The target is a glyoxalase from a bacterium of the Terrabacteria group, and the sequence used here may be just one domain of the protein. The binding site combines an acidic loop, a stretch rich in small and aromatic residues, a proline and phenylalanine beside an arginine-bearing strand, and the edge of a helix.

Target sequence: MHRPRIQHVSIPRPPGPASADQARAFFTGVLGLPEKPVPASIASLDLVWFDVGDGTELHLFSEEPRDDSSGRHLCLEVDELDAVRARLVEAGYAPWDTTPIHNRPRFFCRDPFGNTIEYTTILGSYV

The binder is a nanobody, with three variable loops (CDR1, CDR2 and CDR3) on a framework. Its residues are numbered sequentially along the chain rather than by an antibody scheme.

Starting nanobody: DVQLQASGGGSVQAGGSLRLSCVASQNLDPRTMWGWYRQVPGSQRERVALINAKFTTYAGSVEGRFTISRDNAKNSIYLQMNNLKPEDSAVYYCRAEDEKSYWGQGTQVTVSS

Co-folded model of the target and the binder:
């Protein structure tokens, strides 16, 4: 039995083309994630998909984002952490730092829809 | 601790306008993301509009009718609501978020046919 793998993560955006354009401006324009076509069988569901590498995907599904005040988030591993932070600040976002993890510098930031995303670079073993 | 105070609710006929205000008790980072939310009893709280330093985002149901704006000098945001419909009736809440979330008390908006 092979170990299961994460194939995608799905997070909400408001319904409609304006938020779809905002998702593209953020995930492709700021973060550099290529957009993927949505399969024809579900094309009517108002979705936007992005490639996050190695066959893993990020899906922006259409639902008004809820405020659950939770620590729930996804984490993106990036090559140039300081450059990503600088791009987010320039785009008007407010990244924040938290408890350090050895060999895993990191910060958090919200996306345009209020979802929480962690960004990290893996430098080695955390032990 | 930051406190938010929302105001400007009231009763209005369909097609009318209202302007909501939300004031923070202390200065917030100019990049803080603010929002307006609304809730009808028995339903989950719906996000209506967000604003950061550079752009705004709206729920599909209010696009083109509502405008969120921000005055950093007054630690305030506003929601201009035009062409109001009965389905816009709700308690409206403001929120400011960075690492933490801060919620205002609600202000009631009632739109009659």
């Amino acid at each position: 039995m092979h170990r299961p793998r994460i194939q995608h993560v799905s997070i909400p955006r408001p319904p409609g083309p304006a938020s779809a354009d905002q998702a593209r401006a953020f995930f492709t324009g700021v973060l550099g994630l290529p957009e993927k076509p949505v399969p024809a069988s579900i094309a009517s569901l108002d979705l936007v998909w992005f490639d996050v590498g190695d066959g893993t995907e990020l899906h922006l599904f259409s639902e008004e984002p809820r405020d659950d005040s939770s620590g729930r988030h996804l984490c993106l591993e990036v090559d140039e952490l300081d450059a990503v932070r600088a791009r987010l600040v320039e785009a008007g976002y407010a990244p924040w730092d938290t408890t350090p993890i050895h060999n895993r510098p990191r910060f958090f930031c919200r996306d345009p829809f209020g979802n929480t995303i962690e960004y990290t670079t893996i430098l080695g073993s955390y032990v | 601790d930051v406190q938010l105070q929302a105001s400007g609710g009231g009763s209005v006929q369909a097609g009318g306008s209202l302007r909501l205000s939300c004031v923070a008790s202390q200065n917030l980072d100019p990049r803080t993301m603010w929002g307006w939310y609304r809730q009808v009893p028995g339903s989950q709280r719906e996000r209506v509009a967000l604003i950061n330093a550079k752009f705004t985002t709206y729920a599909g149901s209010v696009e083109g009718r509502f405008t969120i704006s921000r005055d950093n000098a007054k630690n305030s945001i506003y929601l201009q609501m035009n062409n109001l419909k009965p389905e816009d009736s709700a308690v409206y809440y403001c929120r400011a978020e960075d690492e933490k979330s801060y919620w205002g008390q609600g202000t009631q908006v009632t739109v009659s046919s």

Nothing here is measured in a lab: both the structures and the effects of changes are computed predictions. Each design is built on and compared with the reference, the best design so far, which is initially the starting nanobody. Changes always refer to nanobody residues.

## Design 1: Ala59→Leu/Arg95→Ser

Ala59 in CDR2 only grazes the target's Pro14 and Glu64. Arg95 in CDR3 forms a salt bridge with the target's Asp67, while also lying near the like-charged Arg110.

Predicted binding is weaker, and both changes are dropped. The model cannot place this nanobody reliably, so its contacts are unknown. Serine may give up a useful charge pair, or leucine may crowd the space that alanine fits, but the two effects cannot be separated.

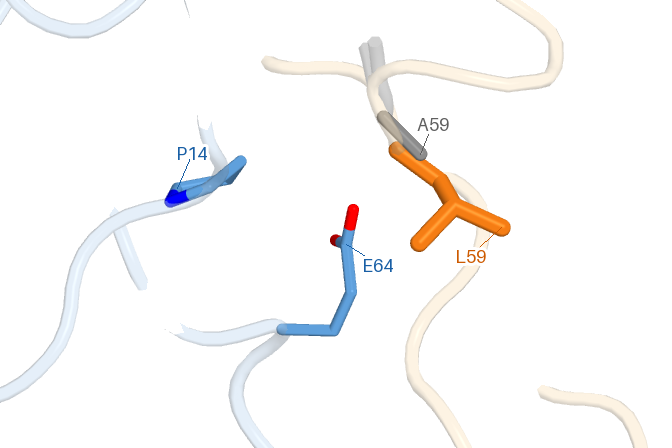
Ala59→Leu near the target's Pro14 and Glu64, with the old side chain in gray, the new one in orange and target residues in blue. In every panel, a dashed line is a polar contact in that particular model; only those that persist from model to model count as bonds in the text.

## Design 2: Phe55→Met/Glu99→Phe

Phe55 in CDR2 rests against the target's Tyr93 and Pro112, and Glu99 in CDR3 lies against the target's Trp96.

The predicted effect is negative, so the reference stays. No dependable binding geometry emerges. A flexible methionine might cover tyrosine and proline rings less well than a flat aromatic side chain, though the bulky new residue at 99 could equally be responsible.

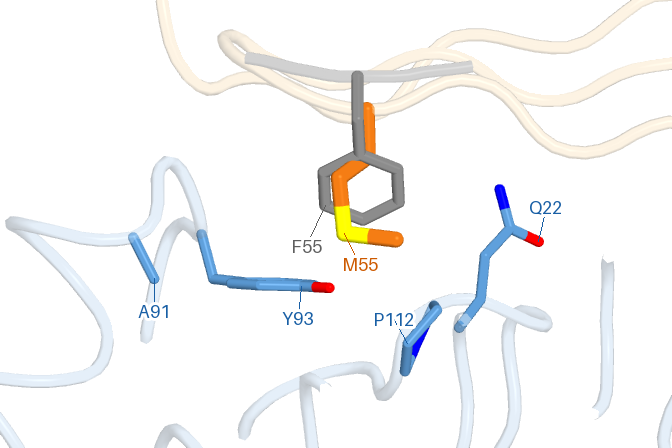
Phe55→Met with the target's Gln22, Ala91, Tyr93 and Pro112.

## Design 3: Tyr58→Arg

Tyr58 in CDR2 makes only glancing contact with the target's Pro14.

This design is expected to be a weaker binder and is set aside. Its placement on the target is uncertain, and the loss of such a marginal contact hardly explains the result. A long, charged side chain may disturb this part of the nanobody itself.

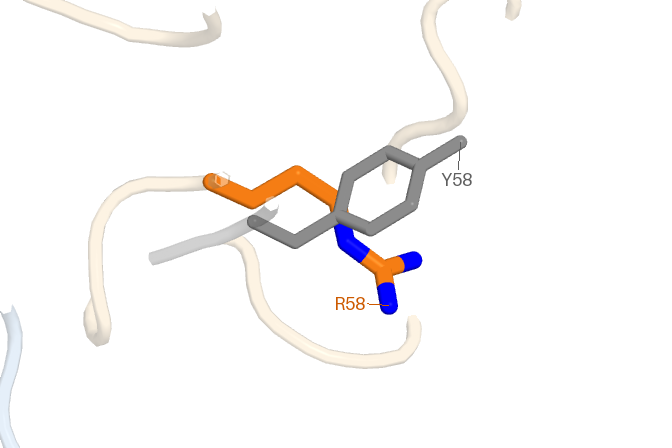
Tyr58→Arg, with no target residue close enough to be drawn.

## Design 4: Tyr58→Ile

The same tyrosine, at the fringe of the target's Pro14, now becomes a branched hydrophobic residue.

The change is predicted to be neutral and is not kept. Isoleucine brushes Pro14 much as tyrosine does. Elsewhere, the nanobody's Glu46 no longer sits near the target's like-charged Glu64, with no evident benefit. Neither the ring nor the hydroxyl of Tyr58 seems necessary.

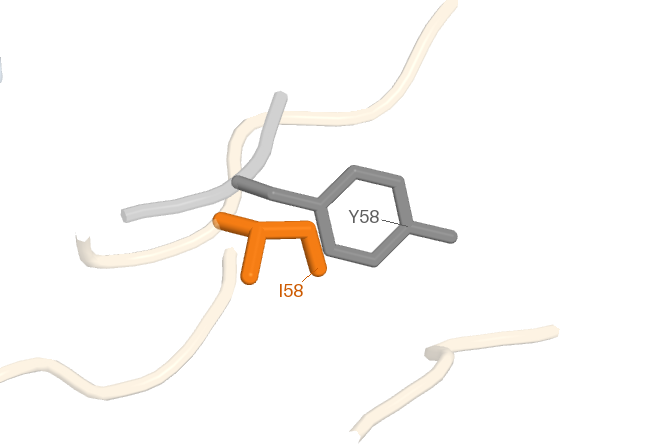
Tyr58→Ile, with no target residue near enough to show.

## Design 5: Glu99→Asp

Glu99, which leans on the target's Trp96, is shortened by one methylene group while keeping its charge.

Predicted binding is weaker, and glutamate stays. The model finds no convincing arrangement of the complex, so there are no contacts to explain why. Perhaps a carboxylate held closer to the backbone alters the shape of CDR3. Even a chemically conservative change can matter in a loop.

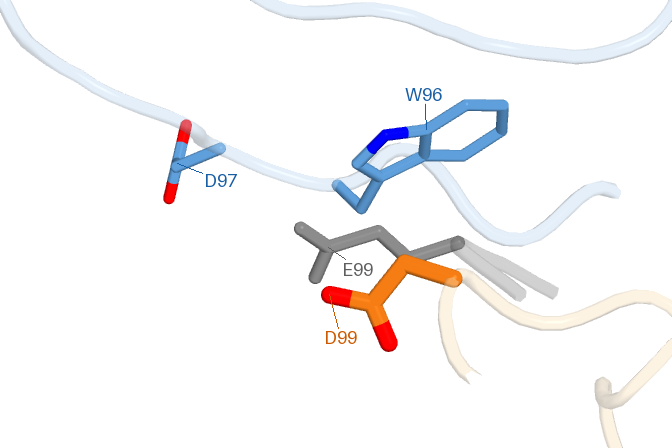
Glu99→Asp beside the target's Trp96 and Asp97.

## Design 6: Tyr58→Leu

Leucine, an isomer of isoleucine that branches farther from the backbone, replaces the tyrosine skimming the target's Pro14.

Predicted binding is essentially unchanged, and so is the reference. Leu58 keeps the faint Pro14 contact, while the nanobody's Glu97 stops packing against the target's Arg110. Medium-sized hydrophobic residues appear acceptable at 58, wherever they branch.

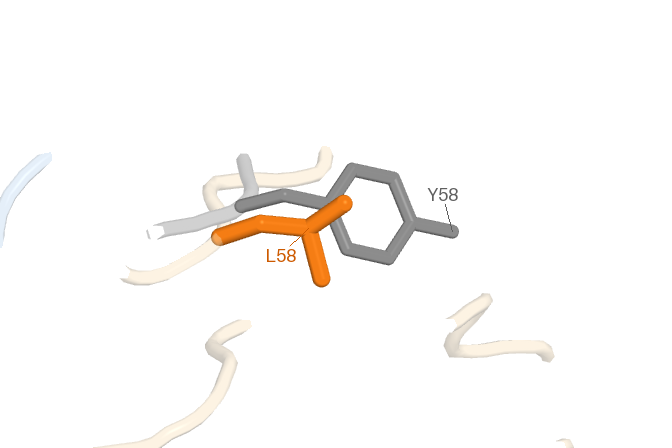
Tyr58→Leu, with no target residue within drawing range.

## Design 7: Thr56→Ala

Thr56 in CDR2 hydrogen-bonds to the target's Gln22 through its backbone.

The predicted effect is positive, and this design becomes the reference. Ala56 keeps the hydrogen bond, which needs no particular side chain. The nanobody's Thr57 now meets the target's Pro112, and its Arg47 gains a main-chain hydrogen bond with the target's Pro65. The Glu46–Glu64 proximity and the Glu97–Arg110 packing disappear, but each also does so in a neutral design. More plausibly, removing a branched side chain lets CDR2 settle better against the target.

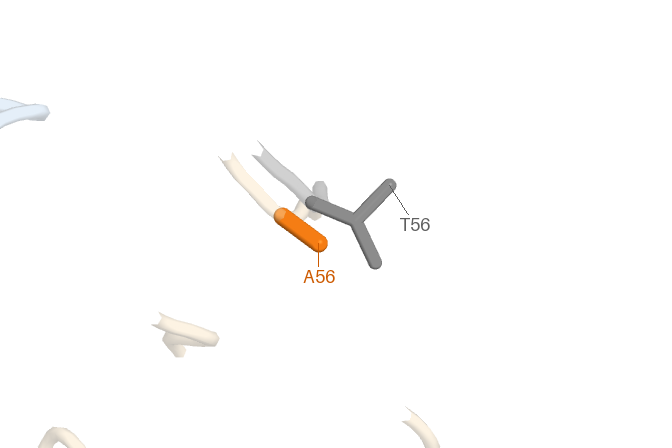
Thr56→Ala, with no target residue close enough to appear.

## Design 8: Glu99→Ala

With Ala56 in place, the glutamate lying on the target's Trp96 is cut back to a methyl group.

The predicted effect is neutral, and the change is not adopted. Ala99 makes no persistent contact with the target, which suggests that the Trp96 contact contributes little. The earlier aspartate result therefore probably reflects something aspartate introduces, although it comes from a different reference.

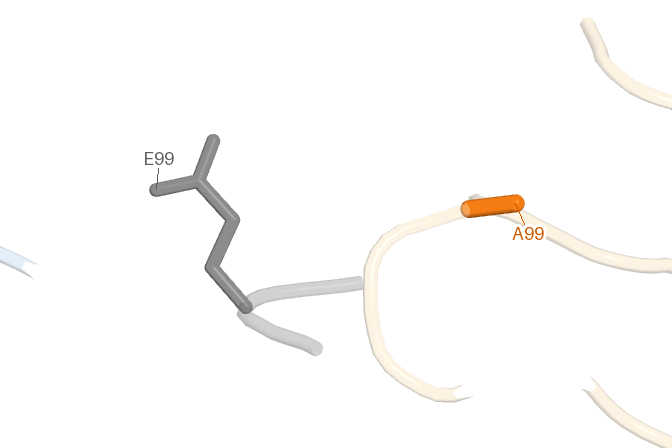
Glu99→Ala, with the old binder laid onto the new pose and no target residue close enough to be drawn.

## Design 9: Ala53→Asn/Phe55→Ile

Ala53 in CDR2 nestles against the target's Gly92, and their backbones share a hydrogen bond. Phe55 covers the target's Tyr93 and Pro112.

Together the changes are predicted to be deleterious, and neither is kept. Asn53 still touches Gly92 but loses the hydrogen bond, while Ile55 reaches Tyr93 but not Pro112. A new contact between the nanobody's Glu63 and the target's Ala18 does not compensate. Either change could loosen the fit of CDR2.

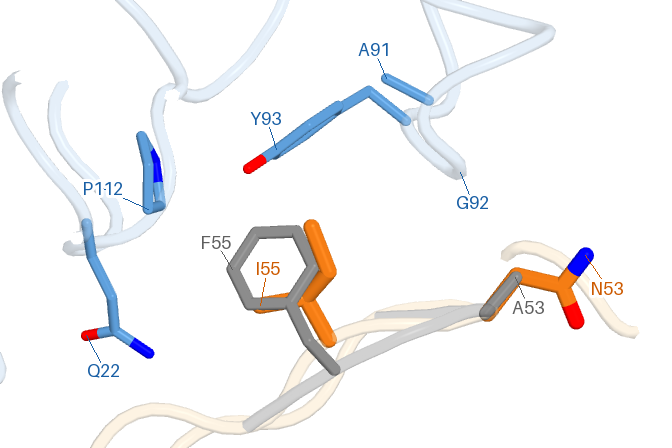
Ala53→Asn/Phe55→Ile with the target's Gln22, Ala91, Gly92, Tyr93 and Pro112.

## Design 10: Asp98→Asn/Glu99→Arg

In CDR3, the backbone of Asp98 hydrogen-bonds to the target's Arg110, and Glu99 touches the target's Trp96.

This design is expected to be a stronger binder, and both changes enter the reference. Neither new residue holds a steady contact in this model. The framework's Arg45 gains a salt bridge with the target's Asp67, while the nanobody's Met33 leaves the target's Tyr93. A more positive CDR3 may suit a site with an acidic loop, or the nanobody may simply sit differently. Neither change can be credited alone.

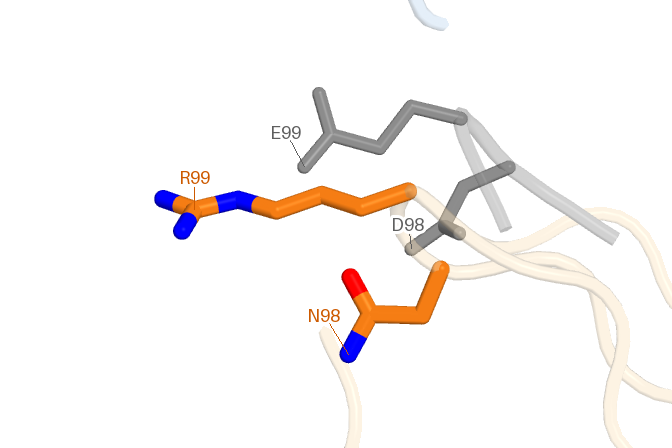
Asp98→Asn/Glu99→Arg, with the old binder laid onto the new pose and no target residue near enough to show.

## Design 11: Tyr58→Trp

Tyr58, still only just reaching the target's Pro14, is exchanged for the largest aromatic residue.

Predicted binding is much weaker, so tyrosine remains. The complex can no longer be modelled with confidence. Since isoleucine and leucine are tolerated here but arginine and tryptophan are not, a reasonable inference is that the position has little room for long or very bulky side chains.

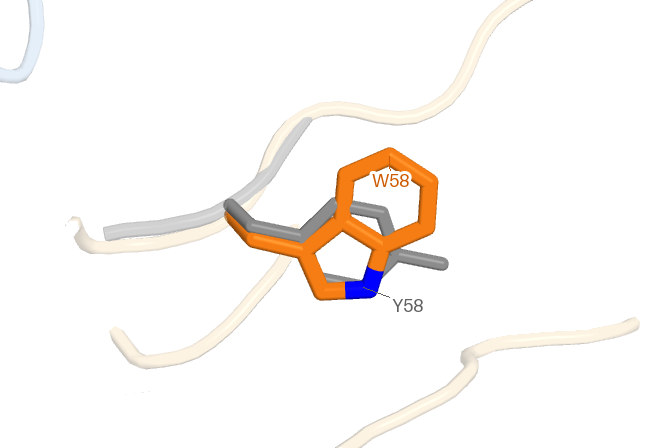
Tyr58→Trp, with no target residue in drawing range.

## Design 12: Asp29→Ser

Asp29 lies in CDR1 and has no lasting contact with the target.

The change is predicted to be beneficial and is carried forward. Ser29 also stays clear of the target, but the interface rearranges. The framework's Tyr37 and Arg45 stop packing against the target's Asp67. Instead, the target's Asp68 accepts a hydrogen bond from Tyr37 and forms a salt bridge with Arg47, which gives up its main-chain bond to Pro65. In CDR2, Asn52 comes to rest on the target's Tyr93. The benefit is presumably indirect, through the shape of CDR1 or the removal of another negative charge.

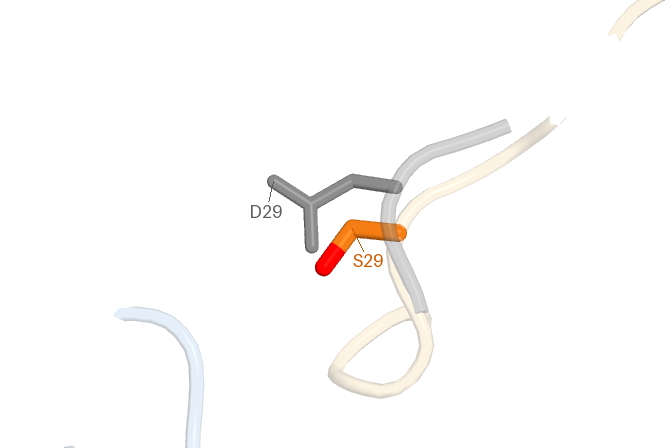
Asp29→Ser, with no target residue close enough to be drawn.

## Design 13: Lys100→His

Lys100 in CDR3 does not consistently touch the target.

The predicted effect is strongly negative, and lysine is retained. His100 stays off the target too. However, the nanobody's Asn52 leaves the target's Tyr93 and the backbone of Asp111 for Gly92, and its Arg31 loses contact with Gly92. The Arg47–Pro65 main-chain bond returns. Histidine is mostly uncharged at neutral pH, so lost positive charge may contribute, but the contacts do not show how the effect spreads.

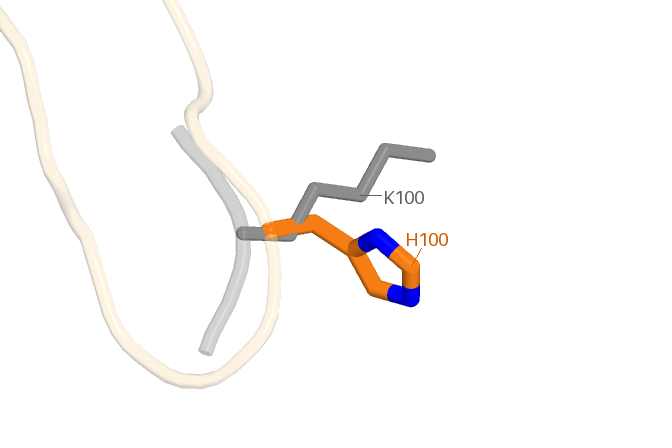
Lys100→His, with no target residue near enough to appear.

## Design 14: Arg31→Lys/Leu50→Arg

Arg31 in CDR1 lies along the target's Val89, Gly92, Tyr93 and Ala94, and hydrogen-bonds to the Val89 backbone. Leu50 in CDR2 sits against the target's Phe113.

This design is expected to be a far weaker binder and is discarded. It has no trustworthy modelled position. Lysine lacks arginine's broad, flat hydrogen-bonding group, while arginine at 50 puts a charge into a hydrophobic contact. Either could be costly, and adding positive charge is evidently not enough.

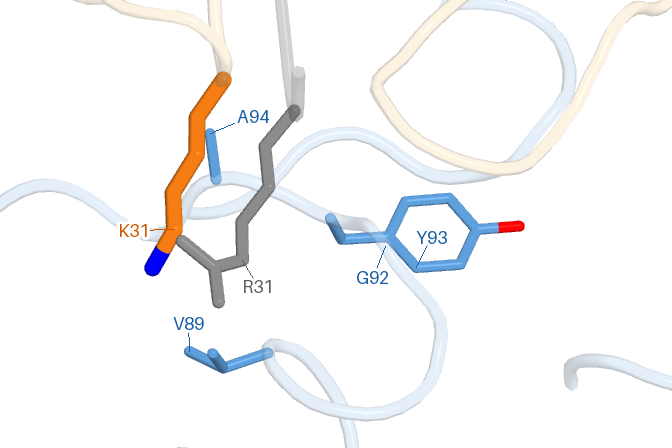
Arg31→Lys with the target's Val89, Gly92, Tyr93 and Ala94.

## Design 15: Thr32→Ala

Thr32 follows Arg31 in CDR1 but makes no stable target contact itself.

Predicted binding is weaker, leaving the reference as it is. Ala32 does not engage the target either. The nanobody's Tyr37 loses its bond to the target's Asp68, and Asn52 lets go of the target's Tyr93 and Asp111. New hydrogen bonds from Asn52 and Ala53 to the Gly92 backbone, and from Arg47 to Pro65, do not make up for this. Threonine may help hold the loops in shape.

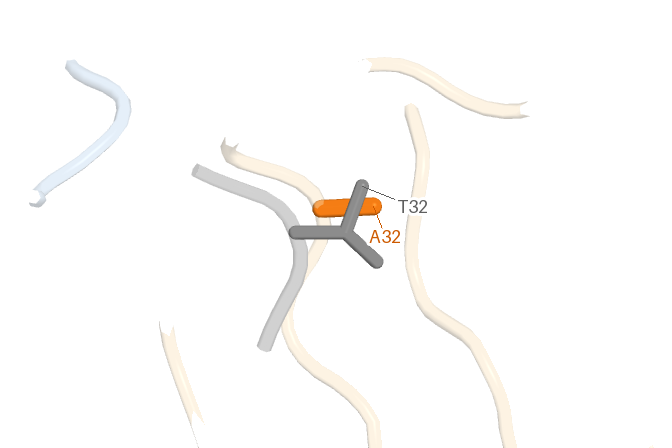
Thr32→Ala, with no target residue close enough to show.

## Design 16: Glu97→Asp

Glu97 in CDR3 forms a salt bridge with the target's Arg110.

Shortening it is predicted to be strongly deleterious, so glutamate stays. Asp97 preserves the salt bridge, but the nanobody's Tyr37 and Arg47 lose the target's Asp68, and Asn52 loses the target's Tyr93. Instead, Tyr37 meets Asp67, and the nanobody's Lys54 meets the target's Glu90 and Ala91. The shorter side chain probably reaches Arg110 only by pulling the nanobody out of register elsewhere.

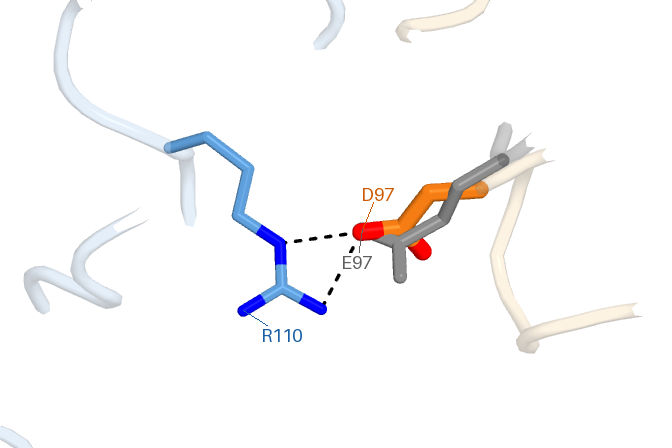
Glu97→Asp beside the target's Arg110.

## Design 17: Asn52→Tyr/Phe55→Ile

Asn52 fits against the target's Tyr93 and Pro112 and hydrogen-bonds to the backbone of Asp111. In this reference, Phe55 contacts the target's Gln22, Ala25 and Pro112.

Predicted binding is much weaker, and neither change is kept. The nanobody shifts on the target. Tyr52 lies against Tyr93, Ala94 and Arg110, bonding to the backbones of the latter two, while Ile55 moves to Gly92, Tyr93 and Pro112. The nanobody's Arg31 is displaced from Val89, Gly92 and Tyr93 toward Trp96. Tyrosine may be too large for the asparagine's niche, though isoleucine could share the blame.

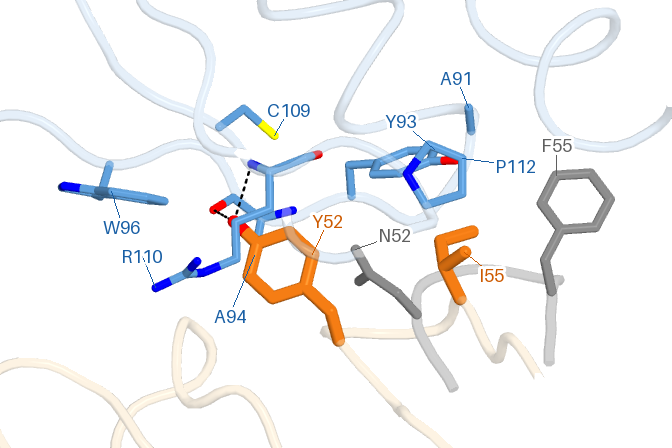
Asn52→Tyr/Phe55→Ile with the target's Ala91, Tyr93, Ala94, Trp96, Cys109, Arg110 and Pro112.

## What the predictions favor

The best design overall is design 12, carrying Asp29→Ser/Thr56→Ala/Asp98→Asn/Glu99→Arg. It is expected to be a far stronger binder than the starting nanobody, and its interface is modelled with confidence.

Final nanobody: DVQLQASGGGSVQAGGSLRLSCVASQNLSPRTMWGWYRQVPGSQRERVALINAKFATYAGSVEGRFTISRDNAKNSIYLQMNNLKPEDSAVYYCRAENRKSYWGQGTQVTVSS

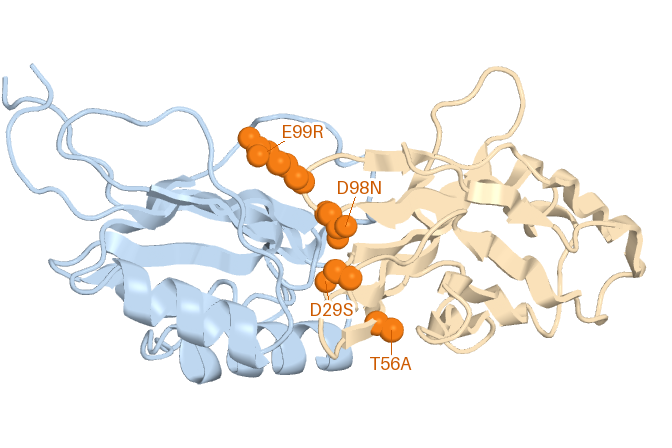
The whole final complex, with the target in pale blue, the binder in pale orange and side chains that differ from the start as orange spheres.

Across the target's Val89–Ala94 stretch, Pro112 and Phe113, the predictions favor close packing: arginine at nanobody position 31, leucine at 50, compact asparagine and alanine at 52 and 53, and phenylalanine at 55. These positions are changed only in pairs, so their individual importance is inferred. Alanine is preferred to threonine at 56, where the backbone bonds to the target's Gln22.

The charged parts of the site call for partners with the right reach. The target's Asp68 pairs with the nanobody's Tyr37, Arg47 and Arg95, and the target's Arg110 favors glutamate over aspartate at 97. At the periphery, the predictions favor fewer acidic residues, with serine at 29 and the combination of Asn98 and Arg99, the latter resting on the target's Trp96 in the final model.

The changes to avoid are arginine or tryptophan at 58, aspartate at 97 or 99, and the replacement of Thr32 by alanine or Lys100 by histidine. The last two residues stay off the target, yet appear to support the alignment on which the predicted interface depends.